# Nanobody substitutions at the interface with a mannose-6-phosphate isomerase domain

The target is the mannose-6-phosphate isomerase type II C-terminal domain-containing protein from the Parcubacteria group.

Target sequence: MEHEIKKETRPWGEFVQYVFNEKCTVKIITVKKGEELSLQSHENRDELWVAIDNDLKVELDGREIFPKREDIVFIPRKSKHRLSAPNKKGRILEVSFGDFDEKDEIRYEDKYGRK

Starting nanobody, numbered sequentially along the chain: QVQLQESGGGLVQAGGSLTLSCAVSGLTISYVTMGWFRQAPGKEREFVAAIVMIDGSTYYTDSVKGRFTISRDNAKNTVFLQMNSLKPEDTAVYYCAALPLASKIPSTNPGDYNYWGQGTQVTVSS

Computed backbone of the complex, before any changes:
């Protein structure tokens, strides 16, 4: 059964459910102004990136996405992607589904030489 | 790899109906915005309809409102475009597209979408 994001409305407001009873790793990633993560892919996990701040840039399979605060970017497994903060410091909340394994990462470009 | 494959195109008389399907592999559609675009001969590709998967919101270009319905079947990883009351000006190649971004208002710009199908021909005769 496919994992599905839910949005539910209540008399007091609403909520968005990103994960329901599944193993995942959750991080907040902060990127300094003008800096970028490596261009990378992972073979065995999908991720959701929820923008905490505006003005982030996401490269995904050769296209650029500019999420606004609270927008959700889906990062499919095997897709080449990179997060950067070209105009000001910015943060995302990253949900990595399943078992997180740093050895599953392939780096294609790394500004800091960690390829 | 992400692949999108349209089907269901064909020849139909004006006033008729047609259902297009877009099968998606390598990408779970429940996390993204799915859209339909069309391109008539000699014209630019134009937005037809989109569905934002997080809340099921749908958007349509004015010329198809009330006639076309975008829908989904997440279990089959498939998006549909139900086209009713077809007109000769609906004749075009129809493309499905995926944008792995969930926001409140989907982009209507084809240049913003990451993944595209090959297209399916719809021809509406008078």
């Amino acid at each position: 059964m496919e994992h599905e994001i839910k949005k539910e409305t209540r008399p007091w407001g609403e909520f968005v459910q990103y994960v329901f009873n599944e193993k995942c790793t959750v991080k907040i990633i902060t990127v300094k102004k003008g800096e970028e993560l490596s261009l990378q892919s992972h073979e065995n996990r999908d991720e959701l990136w929820v923008a905490i701040d505006n003005d982030l840039k996401v490269e995904l399979d050769g296209r650029e996405i500019f999420p606004k605060r609270e927008d959700i970017v889906f990062i499919p497994r095997k897709s080449k992607h990179r997060l950067s903060a070209p105009n000001k410091k910015g943060r995302i909340l990253e949900v990595s589904f399943g078992d997180f394994d740093e050895k599953d990462e392939i780096r294609y470009e790394d500004k800091y030489g960690r390829k | 790899q992400v692949q999108l494959q349209e089907s269901g195109g064909g020849l139909v008389q004006a006033g008729g109906s047609l259902t297009l399907s877009c099968a998606v592999s390598g990408l779970t559609i429940s996390y993204v915005t799915m859209g339909w675009f069309r391109q008539a001969p000699g014209k630019e590709r134009e937005f037809v309809a989109a569905i934002v998967m997080i809340d099921g919101s749908t958007y349509y270009t004015d010329s198809v409102k009330g006639r076309f319905t975008i829908s989904r079947d997440n279990a089959k990883n498939t998006v549909f475009l139900q086209m009713n009351s077809l007109k000769p000006e609906d004749t075009a190649v129809y493309y499905c597209a995926a944008l792995p971004l969930a926001s409140k208002i989907p982009s209507t710009n084809p240049g913003d979408y990451n993944y595209w199908g090959q297209g399916t021909q719809v021809t509406v005769s008078s």

All structures and binding outcomes here are computed predictions, and none has been tested by experiment.

## CDR3 near target Asp71 and Arg63

The first mutant is p.Ser103Tyr, at a CDR3 serine that only grazes target Asp71. Predicted binding is reduced. The model cannot place this mutant with confidence, so its contacts are unknown, though a large aromatic ring may be hard to accommodate here. The starting design remains the parent sequence, against which mutants are compared until one improves on it.

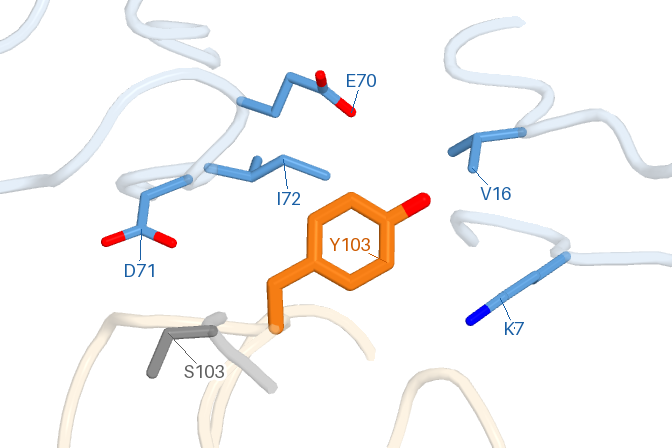
The p.Ser103Tyr site with target Lys7, Val16, Glu70, Asp71 and Ile72, showing the old side chain in gray, the new one in orange and target residues in blue. Dashes in these pictures mark polar contacts in a single prediction; some don't hold up in repeat predictions, and the text doesn't count them.

Further along CDR3, p.Gly111Trp replaces a glycine whose backbone hydrogen-bonds to target Arg63. Predicted binding is essentially unchanged. The tryptophan only brushes Arg63, and binder Tyr113 also loses its backbone bond to that arginine, which suggests these bonds are not decisive. The parent sequence keeps its glycine.

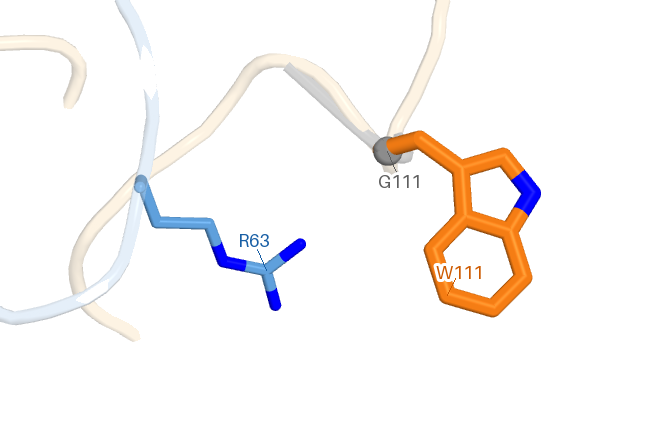
The p.Gly111Trp substitution with target Arg63.

With p.Gly111Asp, the same Arg63-bonded glycine becomes an acidic residue. This is predicted to be tolerated, without a gain. The backbone bond survives, but no salt bridge appears despite the opposite charges. Aspartate seems to add nothing to what glycine provides, and it is not adopted.

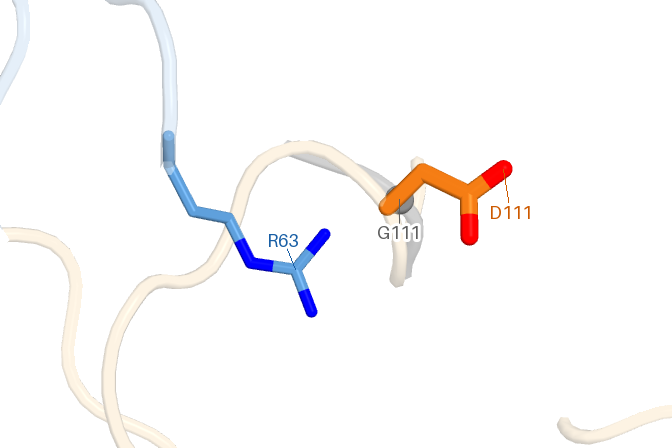
The p.Gly111Asp substitution with target Arg63.

## CDR1 and CDR2 around target Ile5

The double mutant p.Tyr31Phe/p.Ile54Ser alters both loops. In CDR1, Tyr31 rests against target His3, Ile5, Leu48 and Phe74, while Ile54 in CDR2 touches target Ile5 and Val16. Predicted binding stays about level.

Phe31 keeps the tyrosine's partners and adds Glu4 and Phe97, whereas the smaller Ser54 retains only Ile5. Elsewhere, binder Leu99 reaches target Ile65, binder Val32 leaves target Phe74, and framework Asn74 loses its hydrogen bond to target Glu4. Gains and losses may cancel, but the substitutions cannot be judged separately. Neither is kept.

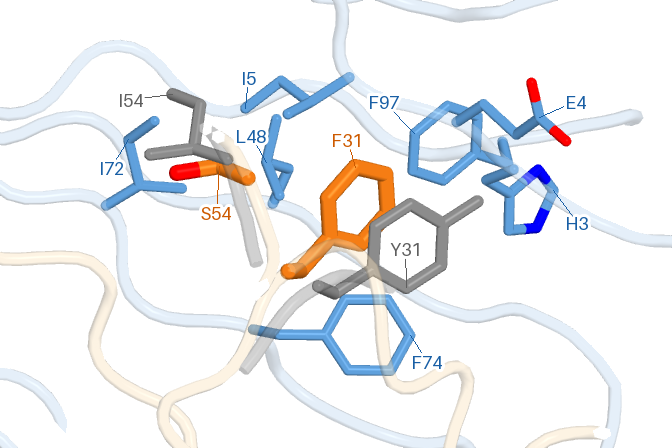
The p.Tyr31Phe/p.Ile54Ser pair with target His3, Glu4, Ile5, Leu48, Ile72, Phe74 and Phe97.

## CDR3 along the target's Ile72–Phe74 strand

The substitution p.Ala102Ser adds a hydroxyl to a residue that lies against target Ile72 and pairs with it backbone to backbone. The modelled interface improves. Serine preserves the backbone hydrogen bond but loses the packing, so the contacts do not explain the gain. Ser102 enters the parent sequence.

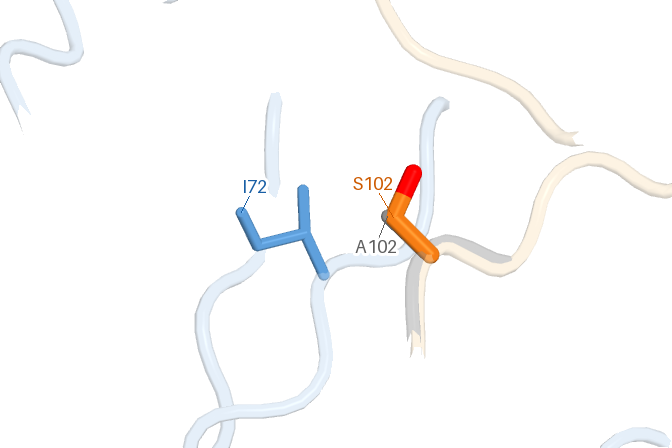
The p.Ala102Ser substitution with target Ile72.

Next, p.Ser102Phe puts an aromatic ring on this residue, whose link to the target is the backbone bond with Ile72. Predicted binding is sharply reduced. Phenylalanine maintains the bond and packs against Ile72, so added hydrophobic contact is evidently not enough. Since alanine and serine both fare better, the position probably suits a small side chain. Serine stays.

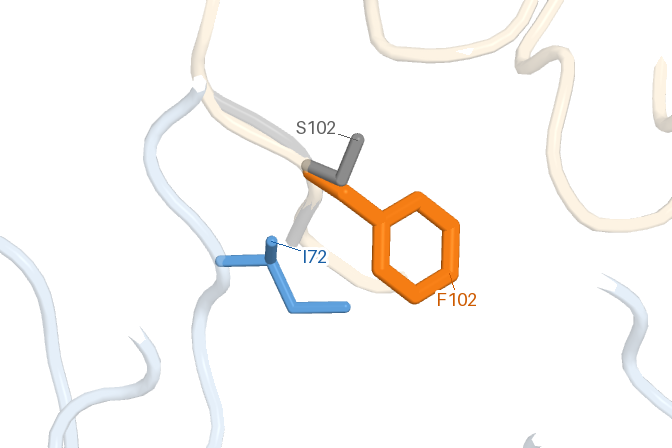
The p.Ser102Phe substitution with target Ile72.

The mutant p.Asp55Gly/p.Pro100Leu combines changes in CDR2 and CDR3. Asp55 lies against target Lys7, and Pro100 contacts target Leu60 and Phe74, with a backbone hydrogen bond to the latter. Together they are predicted to boost binding, and both are carried forward.

Leu100 preserves the proline's interactions and extends to target Pro76, while Gly55 has little contact with Lys7. Binder Met53 now meets target Ile5 and Ile72, as binder Ile54 leaves Ile5. Binder Asn114 gives up its hydrogen bond to the target's Leu60 backbone and its packing against Arg63. Fuller hydrophobic coverage by leucine is a plausible cause, although this mutant alone cannot assign the credit.

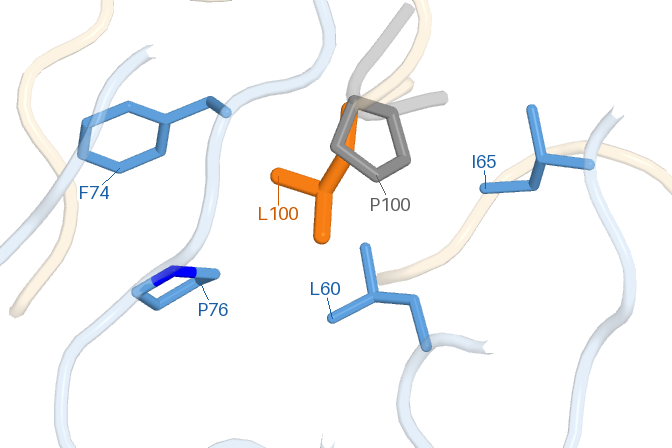
The p.Pro100Leu substitution with target Leu60, Ile65, Phe74 and Pro76.

## CDR1 between target His3 and Phe74

In p.Thr28Pro, proline replaces a threonine that makes only a glancing contact with target His3. The change is predicted to be advantageous and joins the parent sequence. Pro28 settles against target Phe74, and binder Ser30 picks up contact with target Glu4, although binder Tyr31 loses a hydrogen bond to His3. Proline's nonpolar ring is a natural partner for an aromatic side chain, and its restricted backbone may also steady the loop.

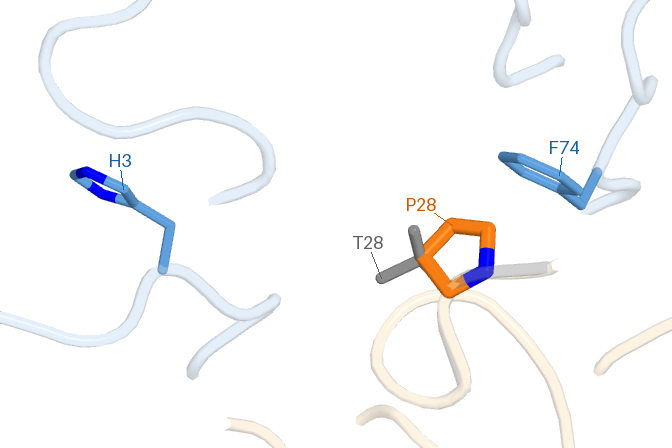
The p.Thr28Pro substitution with target His3 and Phe74.

## The CDR3 flank at target Leu60 and Arg63

The substitution p.Asp112Gly removes an acidic side chain from a residue that scarcely meets target Arg63. The modelled interface deteriorates. Gly112 gains a backbone hydrogen bond to Arg63, so the contacts do not account for the decline. Extra loop flexibility or the loss of a negative charge near the arginine could be responsible. Asp112 is retained.

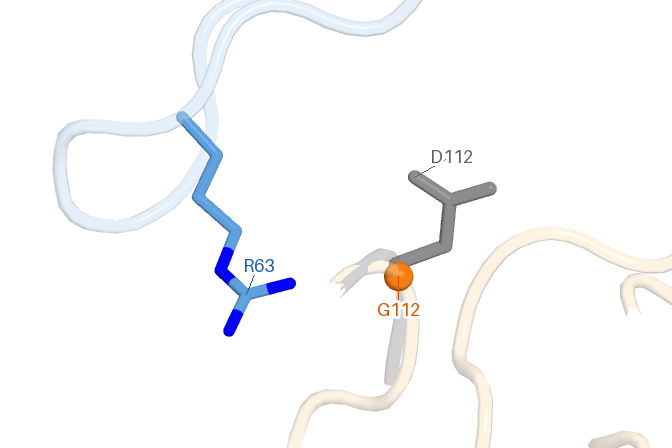
The p.Asp112Gly substitution with target Arg63.

Nearby, p.Asn114Leu makes a polar residue hydrophobic. In the parent sequence, Asn114 has only marginal contact with target Arg63. The substitution is predicted to be severely damaging.

Leucine packs against target Leu60 and Arg63, and binder Tyr115 gains a hydrogen bond to target Asp61, while binder Ala75 loses a backbone bond to target Glu2. These shifts hardly explain so large a drop. Asparagine may help shape CDR3 or better suit the charged surroundings, and it stays.

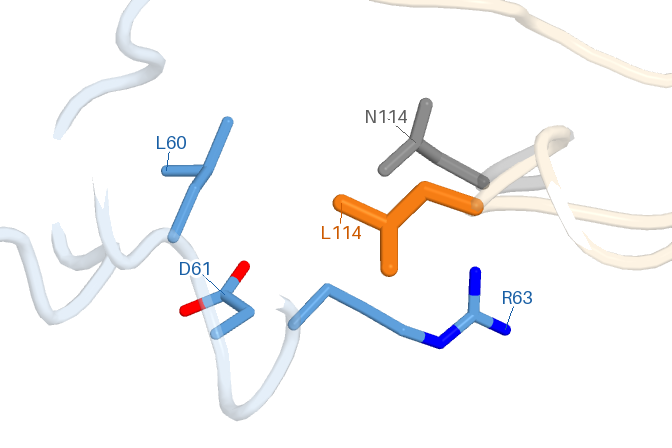
The p.Asn114Leu substitution with target Leu60, Asp61 and Arg63.

## The hydrophobic surface from target Ile5 to Pro76

The mutant p.Leu100Val shortens a side chain that spans target Leu60, Phe74 and Pro76. It is predicted to diminish binding. Valine holds the backbone bond to Phe74 but packs only against Leu60, and the bond from binder Ala75 to target Glu2 is lost here too. Valine is probably too short to cover the patch, so leucine remains.

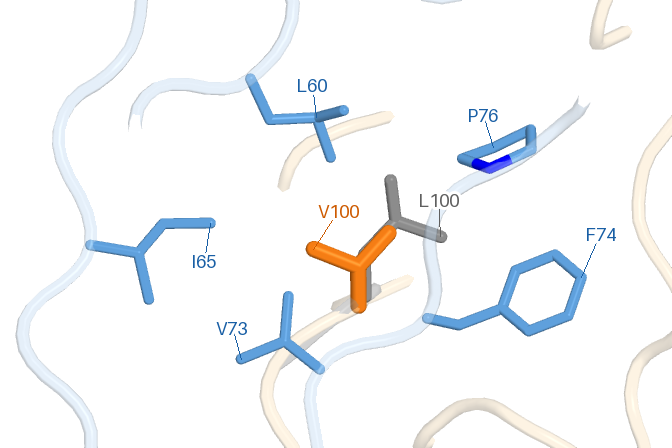
The p.Leu100Val substitution with target Leu60, Ile65, Val73, Phe74 and Pro76.

In CDR2, p.Met53Pro replaces a flexible methionine that touches target Ile5 and Ile72. Predicted binding is improved, and Pro53 becomes part of the parent sequence.

Proline keeps the Ile72 contact, while neighboring Ile54 takes over Ile5. In CDR3, Ser102 now packs against Ile72, and Asp112 forms a backbone hydrogen bond to target Arg63. A compact, rigid residue may let both loops sit closer to the target. The Ala75 bond to target Glu2 disappears here as well, so its loss is an unlikely explanation for the earlier declines.

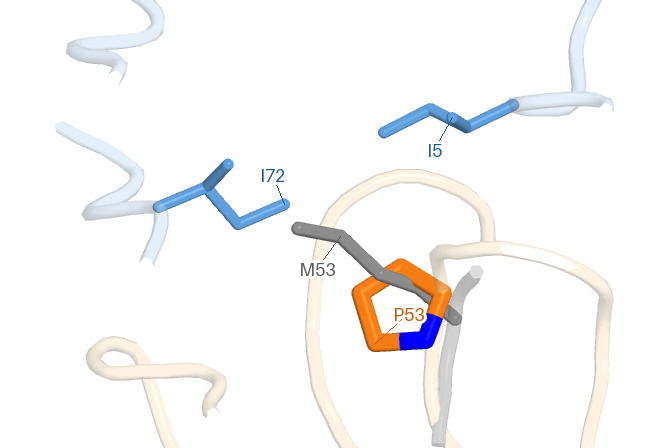
The p.Met53Pro substitution with target Ile5 and Ile72.

The substitution p.Leu100Pro restores the starting residue in place of the leucine lying across target Leu60, Phe74 and Pro76. The modelled interface deteriorates markedly. Proline still contacts Leu60 and Phe74 and keeps the backbone bond, but it falls short of Pro76. This isolates the value of leucine in the current parent sequence, which keeps it. Neither valine nor proline reaches Pro76, suggesting that side-chain reach matters.

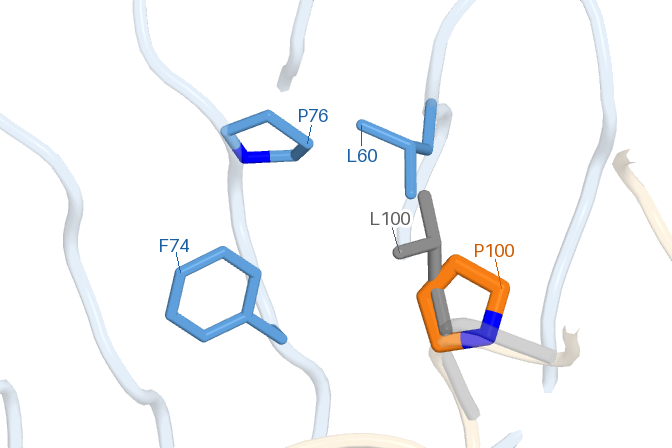
The p.Leu100Pro substitution with target Leu60, Phe74 and Pro76.

## CDR1 against the target's N-terminal segment

With p.Ser30Thr, a methyl group is added to a serine that hydrogen-bonds to the backbone of target His3 and rests against Glu4. Predicted binding is about the same. Threonine reproduces both interactions, presumably because it also offers a hydroxyl. The parent sequence continues with serine.

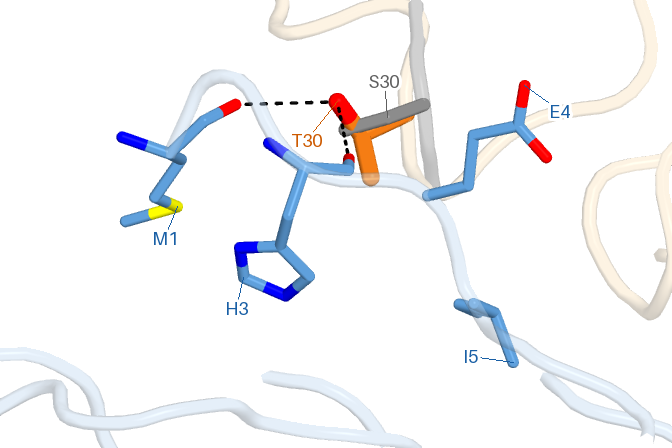
The p.Ser30Thr substitution with target Met1, His3, Glu4 and Ile5.

## CDR3 at target Ile72 and Phe74

The double mutant p.Leu100Met/p.Ser102His changes the residues that pair with the backbones of target Phe74 and Ile72, respectively. Leu100 also covers Leu60, Phe74 and Pro76, and Ser102 lies against Ile72. Predicted binding is reduced, and neither substitution is kept.

Both new residues reproduce the old contacts. Elsewhere, binder Val2 reaches target Pro76 and binder Tyr115 bonds to target Asp61, while binder Leu27 leaves Phe74 and Asp112 loses its backbone bond to Arg63. A bulky histidine at 102 would fit the poor result with phenylalanine, but methionine may share the responsibility.

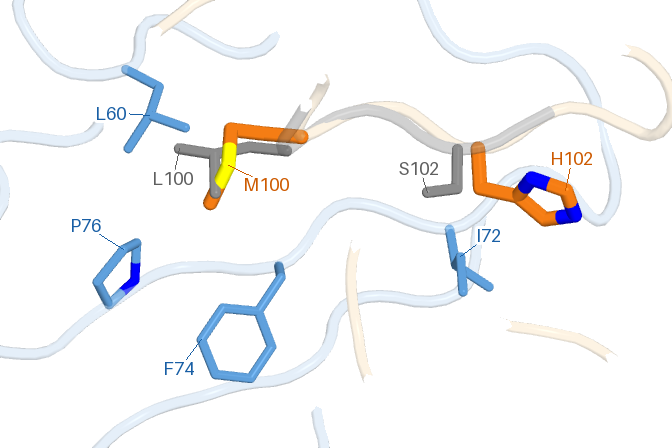
The p.Leu100Met/p.Ser102His pair with target Leu60, Ile72, Phe74 and Pro76.

## What the predictions favor

The best design carries p.Thr28Pro/p.Met53Pro/p.Asp55Gly/p.Pro100Leu/p.Ala102Ser. Its interface is modelled with confidence, and its predicted binding is greatly improved over the start.

Final nanobody: QVQLQESGGGLVQAGGSLTLSCAVSGLPISYVTMGWFRQAPGKEREFVAAIVPIGGSTYYTDSVKGRFTISRDNAKNTVFLQMNSLKPEDTAVYYCAALLLSSKIPSTNPGDYNYWGQGTQVTVSS

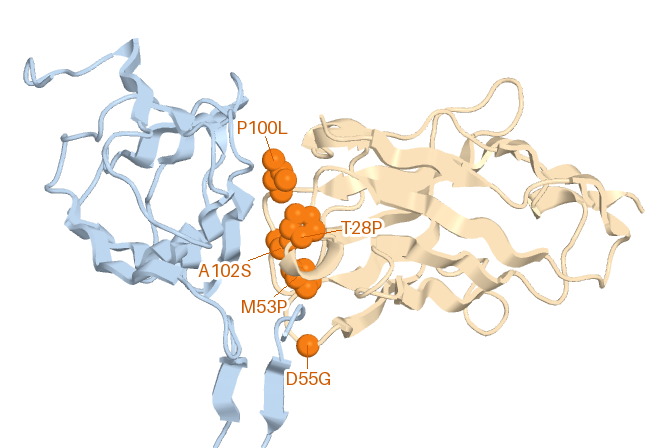
The final complex, with the target in pale blue, the binder in pale orange and side chains that differ from the start as orange spheres.

The predictions favor nonpolar coverage around target Phe74, supplied by binder Leu27, Pro28, Tyr31, Val32 and Leu100. Leucine is the best residue tried at 100, where it also reaches target Leu60 and Pro76. Beside it, Leu101 covers target Ile65, Pro67 and Asp71, while the backbones of Leu100 and Ser102 pair with the target strand. Small side chains are preferred at 102 and 103, with Ser103 hydrogen-bonding to target Asp71.

In CDR2, the favored arrangement places Pro53 against target Ile72 and Ile54 across Ile5, Lys7, Val16 and Ile72. Gly55 bonds to the Ile5 backbone, although its own contribution was never isolated. In CDR1, either serine or threonine at 30 can bond to the target's His3 backbone. Target Arg63 is held by the binder backbone at 111 to 113, and position 111 tolerates very different side chains.

The predictions argue against valine or proline at 100, aromatic bulk at 102 or 103, glycine at 112 and leucine at 114. Several of these add a contact and still fare worse, so a new contact alone is a poor reason to keep a substitution.